# Designing an antibody Fv against a cupin domain-containing protein

The target is a cupin domain-containing protein from unclassified Acidobacteriota.

Target sequence: MPGVKDASHLYEVERRAYHAERPGFRITELQISPAQTVPWHCHSNIQDTFYIIEGQLRLFLREPKEEVLLGPGDTYSVAPKRPHLVTNACNRSTTFLVLQGIGEYDYVPLVPEAH

Starting Fv, numbered sequentially along each chain: VH: QVQLQQSDAELVKPGASVKISCKASGYTFTNNDIHWVKQKPEQGLEWIGYIRPSNGATKYNEKFKGKATLTADKSSSTAYMQLNSLTSEDSAVYFCKMSVVDYWGQGTTLTVSS VL: DIVMTQSQKFMSTSLGNRVSVTCKASQNVYGSLAWFQQKPGQSPKTLIYSISNRDSGVPDRFTGSGSGTDFTLTINNVQSEDLAEYFCQQLLSIPYTFGGGTKLEIK

Here is the predicted structure of the unmutated complex.
Amino acid sequence: MPGVKDASHLYEVERRAYHAERPGFRITELQISPAQTVPWHCHSNIQDTFYIIEGQLRLFLREPKEEVLLGPGDTYSVAPKRPHLVTNACNRSTTFLVLQGIGEYDYVPLVPEAH
Amino acid sequence: QVQLQQSDAELVKPGASVKISCKASGYTFTNNDIHWVKQKPEQGLEWIGYIRPSNGATKYNEKFKGKATLTADKSSSTAYMQLNSLTSEDSAVYFCKMSVVDYWGQGTTLTVSS
Amino acid sequence: DIVMTQSQKFMSTSLGNRVSVTCKASQNVYGSLAWFQQKPGQSPKTLIYSISNRDSGVPDRFTGSGSGTDFTLTINNVQSEDLAEYFCQQLLSIPYTFGGGTKLEIK
Repeated sequence: MPGVKDASHLYEVERRAYHAERPGFRITELQISPAQTVPWHCHSNIQDTFYIIEGQLRLFLREPKEEVLLGPGDTYSVAPKRPHLVTNACNRSTTFLVLQGIGEYDYVPLVPEAH
Repeated sequence: QVQLQQSDAELVKPGASVKISCKASGYTFTNNDIHWVKQKPEQGLEWIGYIRPSNGATKYNEKFKGKATLTADKSSSTAYMQLNSLTSEDSAVYFCKMSVVDYWGQGTTLTVSS
Repeated sequence: DIVMTQSQKFMSTSLGNRVSVTCKASQNVYGSLAWFQQKPGQSPKTLIYSISNRDSGVPDRFTGSGSGTDFTLTINNVQSEDLAEYFCQQLLSIPYTFGGGTKLEIK
């Protein structure tokens, strides 16, 4: 499954900021509206660790199937290669950090479960 | 395999209390909220509340505050719903469910009768 | 409380037809909308979450659509095993309210 190195054009967010970016490690801040998502995807090499600043996130995951609701101060880690969908679970903007590493970043777009 | 196994049907008298259990298996119990839903014939489904097993936090439908108390026991991977001061209006099937996309228990029928 | 309305309580159709079950929210619920199927004598089962995502094992003849306040569950090529009651639920704010249900009958 080919991944892309820059996914900024693959989904819309209200705001994106990069707090750290070093070989094998980055910290990204995202702000999404209630109507915006980070589509189904995975990462080939890195773990995502989510940290919620404001609002609420609902994560949907596969392999295994899981759903988690996260509020301010909550964290959740997604292993390499694990499919996940990131949604806003409230009626206002949700702001969160994604701590990504250790390893080479990519973004592997996935389709929703069909069959 | 993920499974939510609920306690058996209950027949109780008005004014009593009952505690319905929901035993989870096949996943990490503390990773998901457990929701409770009431179903009466002809009245559809009502969301009662949820409990977050990792820290015991609860949220309730205001309609059920004072009626229902939700608890969880991490060591047994079991969520509980206690219903107090029972009346015939509490006769229903009660379901536990794991989060929105996940599994439903088989249901527990409660009959409140003189 | 957000009120979820399924204006059609009963629907009747023939095998192979296409049916649409509608659900209207009293306010914008954005993407926080799910659909459930309950066959006679069974627990409800999740069909669709986040408006249009099928749960695992759900046939692709079930599709979810809509936005804002108006949502539709479409069943293409209706089969005999689709005899059930269908509910929507909003998950934006507590209480997480359900629609009143739509019973689908196969004639």

All structures and binding outcomes here are computational estimates, and none has been measured.

Candidate 1. VH Val100Asn and VL Asp55Trp together are expected to reduce affinity. In the starting design, VH Val100 rests against target Glu67 and hydrogen bonds to it through its backbone, while VL Asp55 forms a salt bridge with target Lys65. The mutant cannot be placed reliably on the target. Losing the charge pair is a plausible cost, but either mutation could be responsible. The starting design remains the current lead.

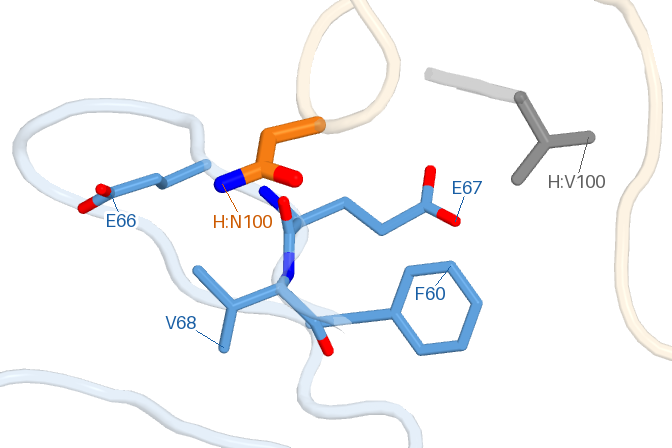
VH Val100Asn is overlaid on the earlier design's pose, with the old side chain in gray, the new one in orange, and target Phe60, Glu66, Glu67 and Val68 in blue. Each close-up shows one of several predicted models, with close polar atoms joined by dashes; only those that persist from model to model count as bonds in the text.

Candidate 2. With VL Gly31Tyr and VL Leu91Val, predicted binding is much stronger. In CDR-L1, the glycine only grazes target Pro34, whereas the tyrosine lies against target Ala35 and Thr37. In CDR-L3, the leucine hardly meets target Arg58, but the shorter valine packs against it and adds a backbone hydrogen bond. Nearby, VL Tyr30 trades target Asn91 for Ala35. The new ring may fill empty space while valine allows a closer approach, though their contributions cannot be separated. Both mutations carry forward.

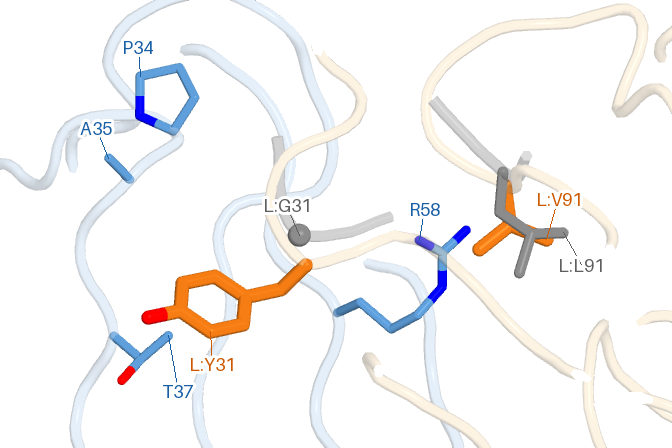
VL Gly31Tyr and VL Leu91Val are shown with target Pro34, Ala35, Thr37 and Arg58.

Candidate 3. Combining VH Val100Leu with VL Ser32Phe has a strongly negative predicted effect. Both sites make only glancing contact in the current lead: VH Val100 with target Arg58 and Glu67, and VL Ser32 with target Arg58, Asn88 and Ala89. Enlarging them yields no dependable complex, perhaps because at least one lacks room to grow. Neither mutation is kept.

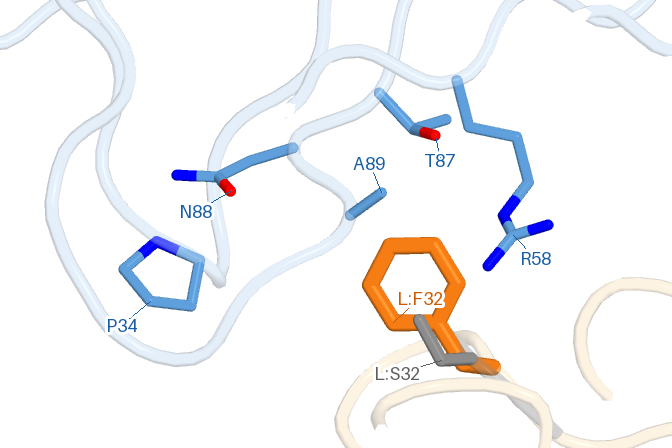
VL Ser32Phe is shown with target Pro34, Arg58, Thr87, Asn88 and Ala89.

Candidate 4. VL Ser50Asp plus VL Val91Trp makes predicted binding much weaker, so the current lead stays. There, VL Ser50 sits against target Phe60, and VL Val91 fits against target Arg58. The mutant's binding geometry is uncertain, but a charge beside a nonpolar ring and a bulky indole in valine's place are both possible problems.

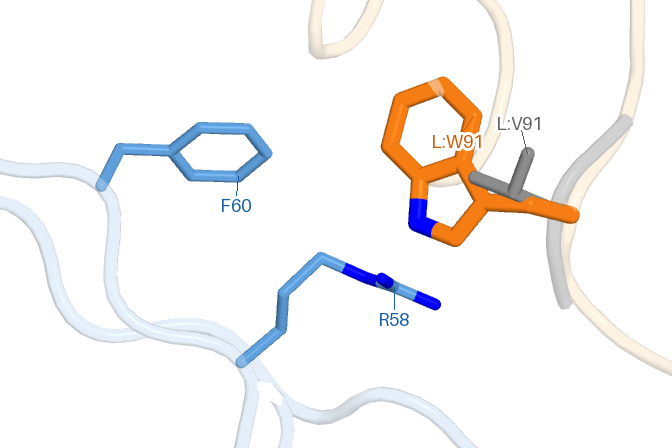
VL Val91Trp is shown with target Arg58 and Phe60.

Candidate 5. VL Tyr49Lys alone is expected to reduce affinity sharply and is dropped. Although it belongs to the framework, this tyrosine packs against target Trp40 and Phe60. With lysine, no convincing bound arrangement emerges. A flexible, charged chain is probably a poor substitute for a flat ring on this aromatic patch.

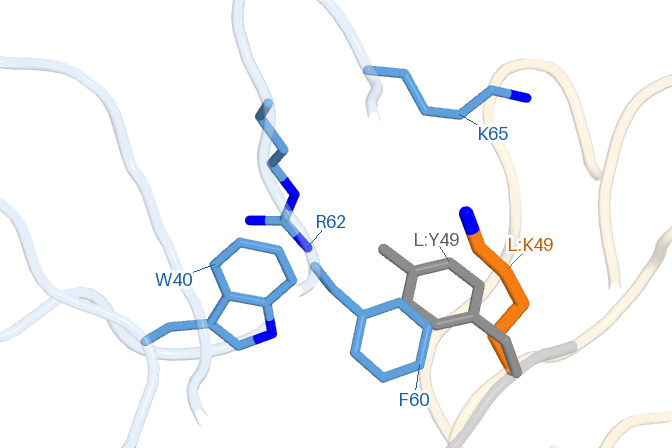
VL Tyr49Lys is overlaid on the earlier design's pose beside target Trp40, Phe60, Arg62 and Lys65.

Candidate 6. With VH Arg52Lys and VL Ser93Asp, predicted binding is improved, and both join the current lead. The CDR-H2 lysine keeps arginine's hydrogen bond to the backbone of target Leu69 but, in this model, lacks its salt bridge to target Asp74. VL position 93 has no consistent target contact before or after. Elsewhere, VH Asn31 gains a hydrogen bond to target Glu66, and VH Val101 meets target Lys65. VH Asn32 gains a bond to the backbone of target Glu67 as VH Ser99 loses one. The mutated residues' own contacts do not explain the gain, which may come from these surrounding shifts.

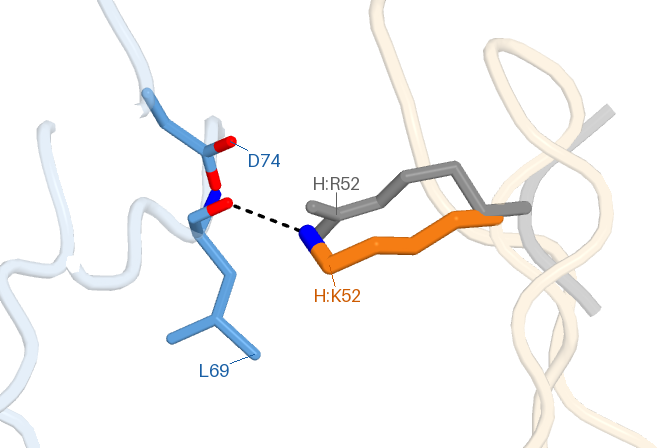
VH Arg52Lys is shown with target Leu69 and Asp74.

Candidate 7. Pairing VH Val100Asn with VL Tyr31Lys greatly reduces predicted binding. In the current lead, VH Val100 touches target Phe60 and Glu67, with a backbone hydrogen bond to the latter, and VL Tyr31 covers target Ala35 and Thr37. More polar replacements may spoil this packing, although the modelled complex is too uncertain to show how. Both are discarded.

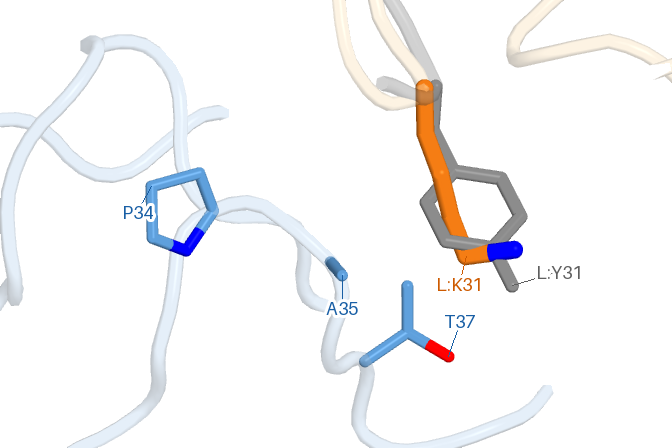
VL Tyr31Lys is shown with target Pro34, Ala35 and Thr37.

Candidate 8. For VL Tyr30Lys, the predicted effect is strongly negative. The CDR-L1 tyrosine lies against target Pro34 and Ala35, while the lysine variant has no reliable placement. Aromatic rings often stack well on proline, and losing that broad surface is a likely cause. The tyrosine stays.

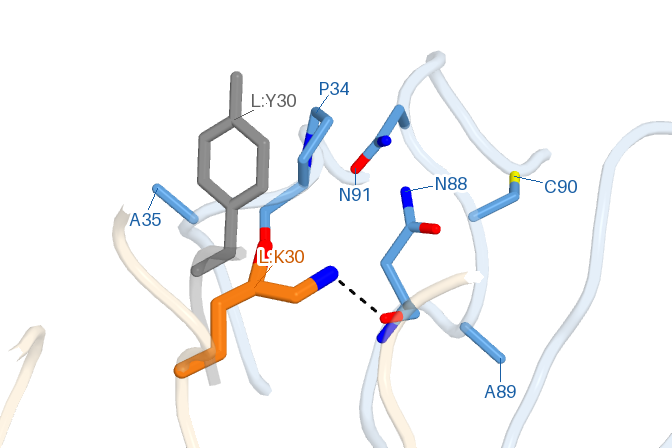
VL Tyr30Lys is shown with target Pro34, Ala35, Asn88, Ala89, Cys90 and Asn91.

Candidate 9. VH Ser99Asp and VH Val100Gly, neighbours in CDR-H3, give much weaker predicted binding. Both original residues touch and hydrogen bond to target Glu67, and the mutant gives no trustworthy model. Aspartate could repel the glutamate, while glycine could loosen a loop that binds through its backbone. The current lead is retained.

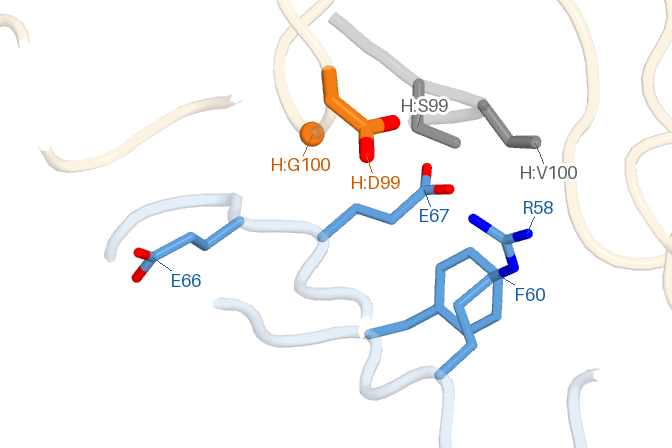
VH Ser99Asp and VH Val100Gly are shown with target Arg58, Phe60, Glu66 and Glu67.

Candidate 10. After VL Arg54Leu, predicted binding is essentially unchanged. The CDR-L2 arginine only brushes target Glu113 and Ala114, and leucine makes similarly faint contact with target His115. VH Val101 also loses its packing against target Lys65. These light contacts with the target's C-terminal end seem to matter little, and the mutation is not adopted.

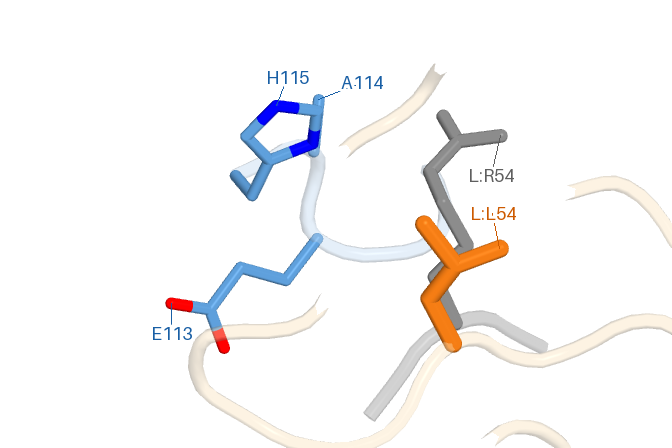
VL Arg54Leu is shown with target Glu113, Ala114 and His115.

Candidate 11. VL Tyr49Leu with VL Tyr96Gly is expected to reduce affinity substantially. VL Tyr49 covers target Trp40 and Phe60, whereas VL Tyr96 just reaches target Arg58 and Leu69. Without the two rings, the Fv finds no well-defined position. Leucine may fit the aromatic patch poorly, but glycine could also unsettle CDR-L3. Neither carries forward.

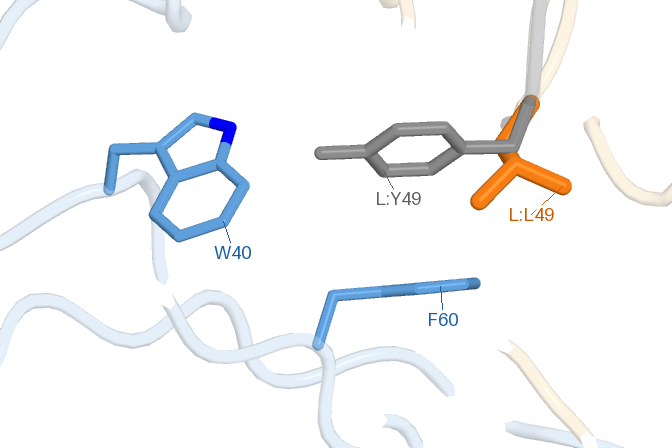
VL Tyr49Leu is overlaid on the earlier design's pose beside target Trp40 and Phe60.

Candidate 12. VH Val100Ala alone is expected to enhance affinity and enters the current lead. Alanine gives up valine's packing against target Phe60 and Glu67 but keeps the backbone hydrogen bond to that glutamate. VH Ser99 now bonds to the same glutamate's backbone instead of its side chain. At target Lys65, VH Asp102 regains a salt bridge seen in the starting design, while VH Val101 loses its packing. The smaller side chain may let the loop settle against the target's strand without the flexibility of glycine.

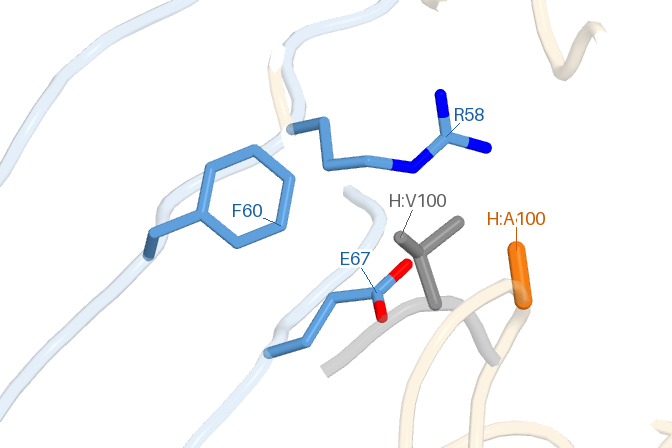
VH Val100Ala is shown with target Arg58, Phe60 and Glu67.

Candidate 13. With VH Ser99Lys, predicted binding is greatly reduced. The serine nestles against target Glu67 and hydrogen bonds to its backbone. Lysine offers an opposite charge, yet produces no credible complex, possibly because it is too long for so close an approach. The serine is kept.

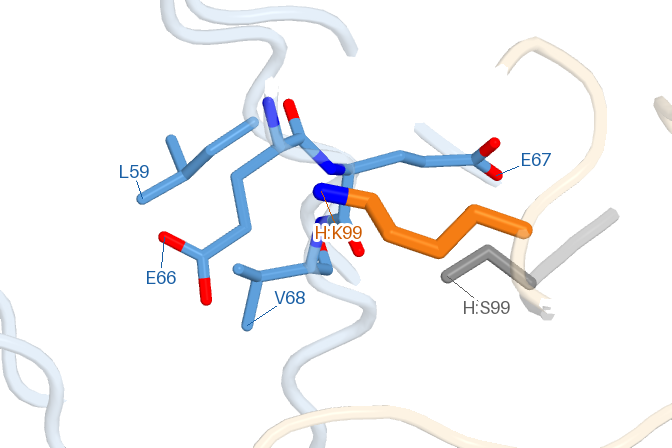
VH Ser99Lys is overlaid on the earlier design's pose beside target Leu59, Glu66, Glu67 and Val68.

Candidate 14. VH Tyr50Glu and VL Tyr49Ser have a large negative predicted effect and are set aside. VH Tyr50 rests on target Leu69, and VL Tyr49 on target Trp40 and Phe60. The new contacts cannot be assigned with confidence, but both swaps put smaller polar groups opposite hydrophobic surfaces, so either may contribute.

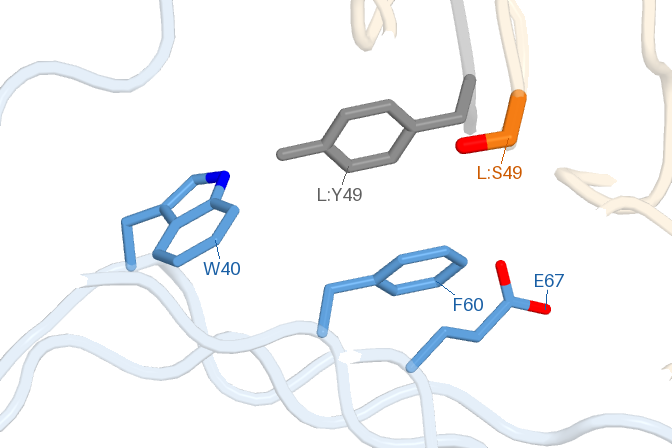
VL Tyr49Ser is shown with target Trp40, Phe60 and Glu67.

Candidate 15. VH Ser99Asn plus VL Tyr30Ser leaves predicted binding far weaker than the current lead's, and neither is kept. The asparagine preserves serine's contacts with target Glu67, while VL Ser30 still touches target Pro34 but loses Ala35. VL Leu92 gains packing against target Ala89. However, VH Asn31 and Asn32 lose their hydrogen bonds, and VH Lys52 loses a salt bridge to target Asp74 that is present in the current lead. The missing ring echoes candidate 8, though asparagine might also disturb the neighbouring VH loops.

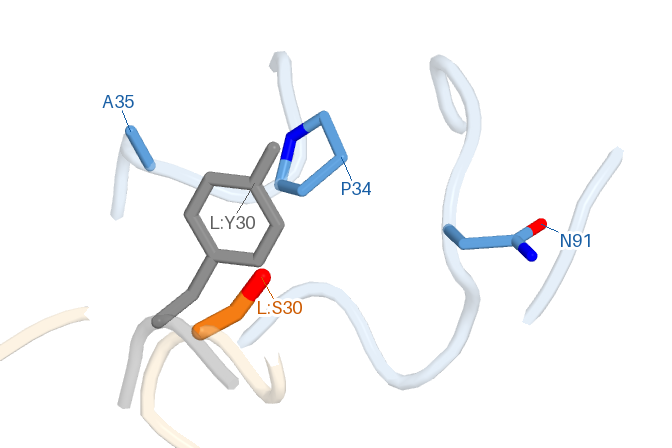
VL Tyr30Ser is shown with target Pro34, Ala35 and Asn91.

The best design overall is candidate 12, with much stronger predicted binding than the start and a confidently modelled interface. It carries VH Arg52Lys and Val100Ala, plus VL Gly31Tyr, Leu91Val and Ser93Asp.

Final Fv: VH: QVQLQQSDAELVKPGASVKISCKASGYTFTNNDIHWVKQKPEQGLEWIGYIKPSNGATKYNEKFKGKATLTADKSSSTAYMQLNSLTSEDSAVYFCKMSAVDYWGQGTTLTVSS VL: DIVMTQSQKFMSTSLGNRVSVTCKASQNVYYSLAWFQQKPGQSPKTLIYSISNRDSGVPDRFTGSGSGTDFTLTINNVQSEDLAEYFCQQVLDIPYTFGGGTKLEIK

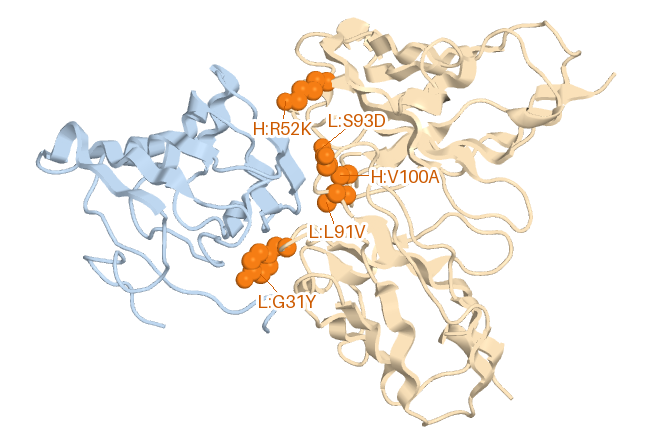
The whole final complex shows the target in pale blue and the binder in pale orange, with side chains that differ from the start as orange spheres.

Against this target, the predictions favor aromatic packing in VL: Tyr49 on target Trp40 and Phe60, and Tyr30 on target Pro34 and Ala35. Single mutations support both. They also favor, as a pair, VL Tyr31 over target Ala35 and Thr37 and a compact VL Val91 beside target Arg58.

In VH, the predictions favor small residues, Ser99 and Ala100, which join Val101 in hydrogen bonding to target Glu67 through backbone groups. Around them, the model places VH Asp102 and VL Asp55 against target Lys65, VH Asn31 and Asn32 along target Glu66 and Glu67, and VH Tyr50 and Lys52 at target Leu69, though none of these was tested alone.

The clearest things to avoid are lysine in place of VL Tyr30, VL Tyr49 or VH Ser99. Paired mutations also argue, less directly, against bulky rings at VL positions 32 and 91, aspartate at VH position 99, and asparagine, leucine or glycine at VH position 100.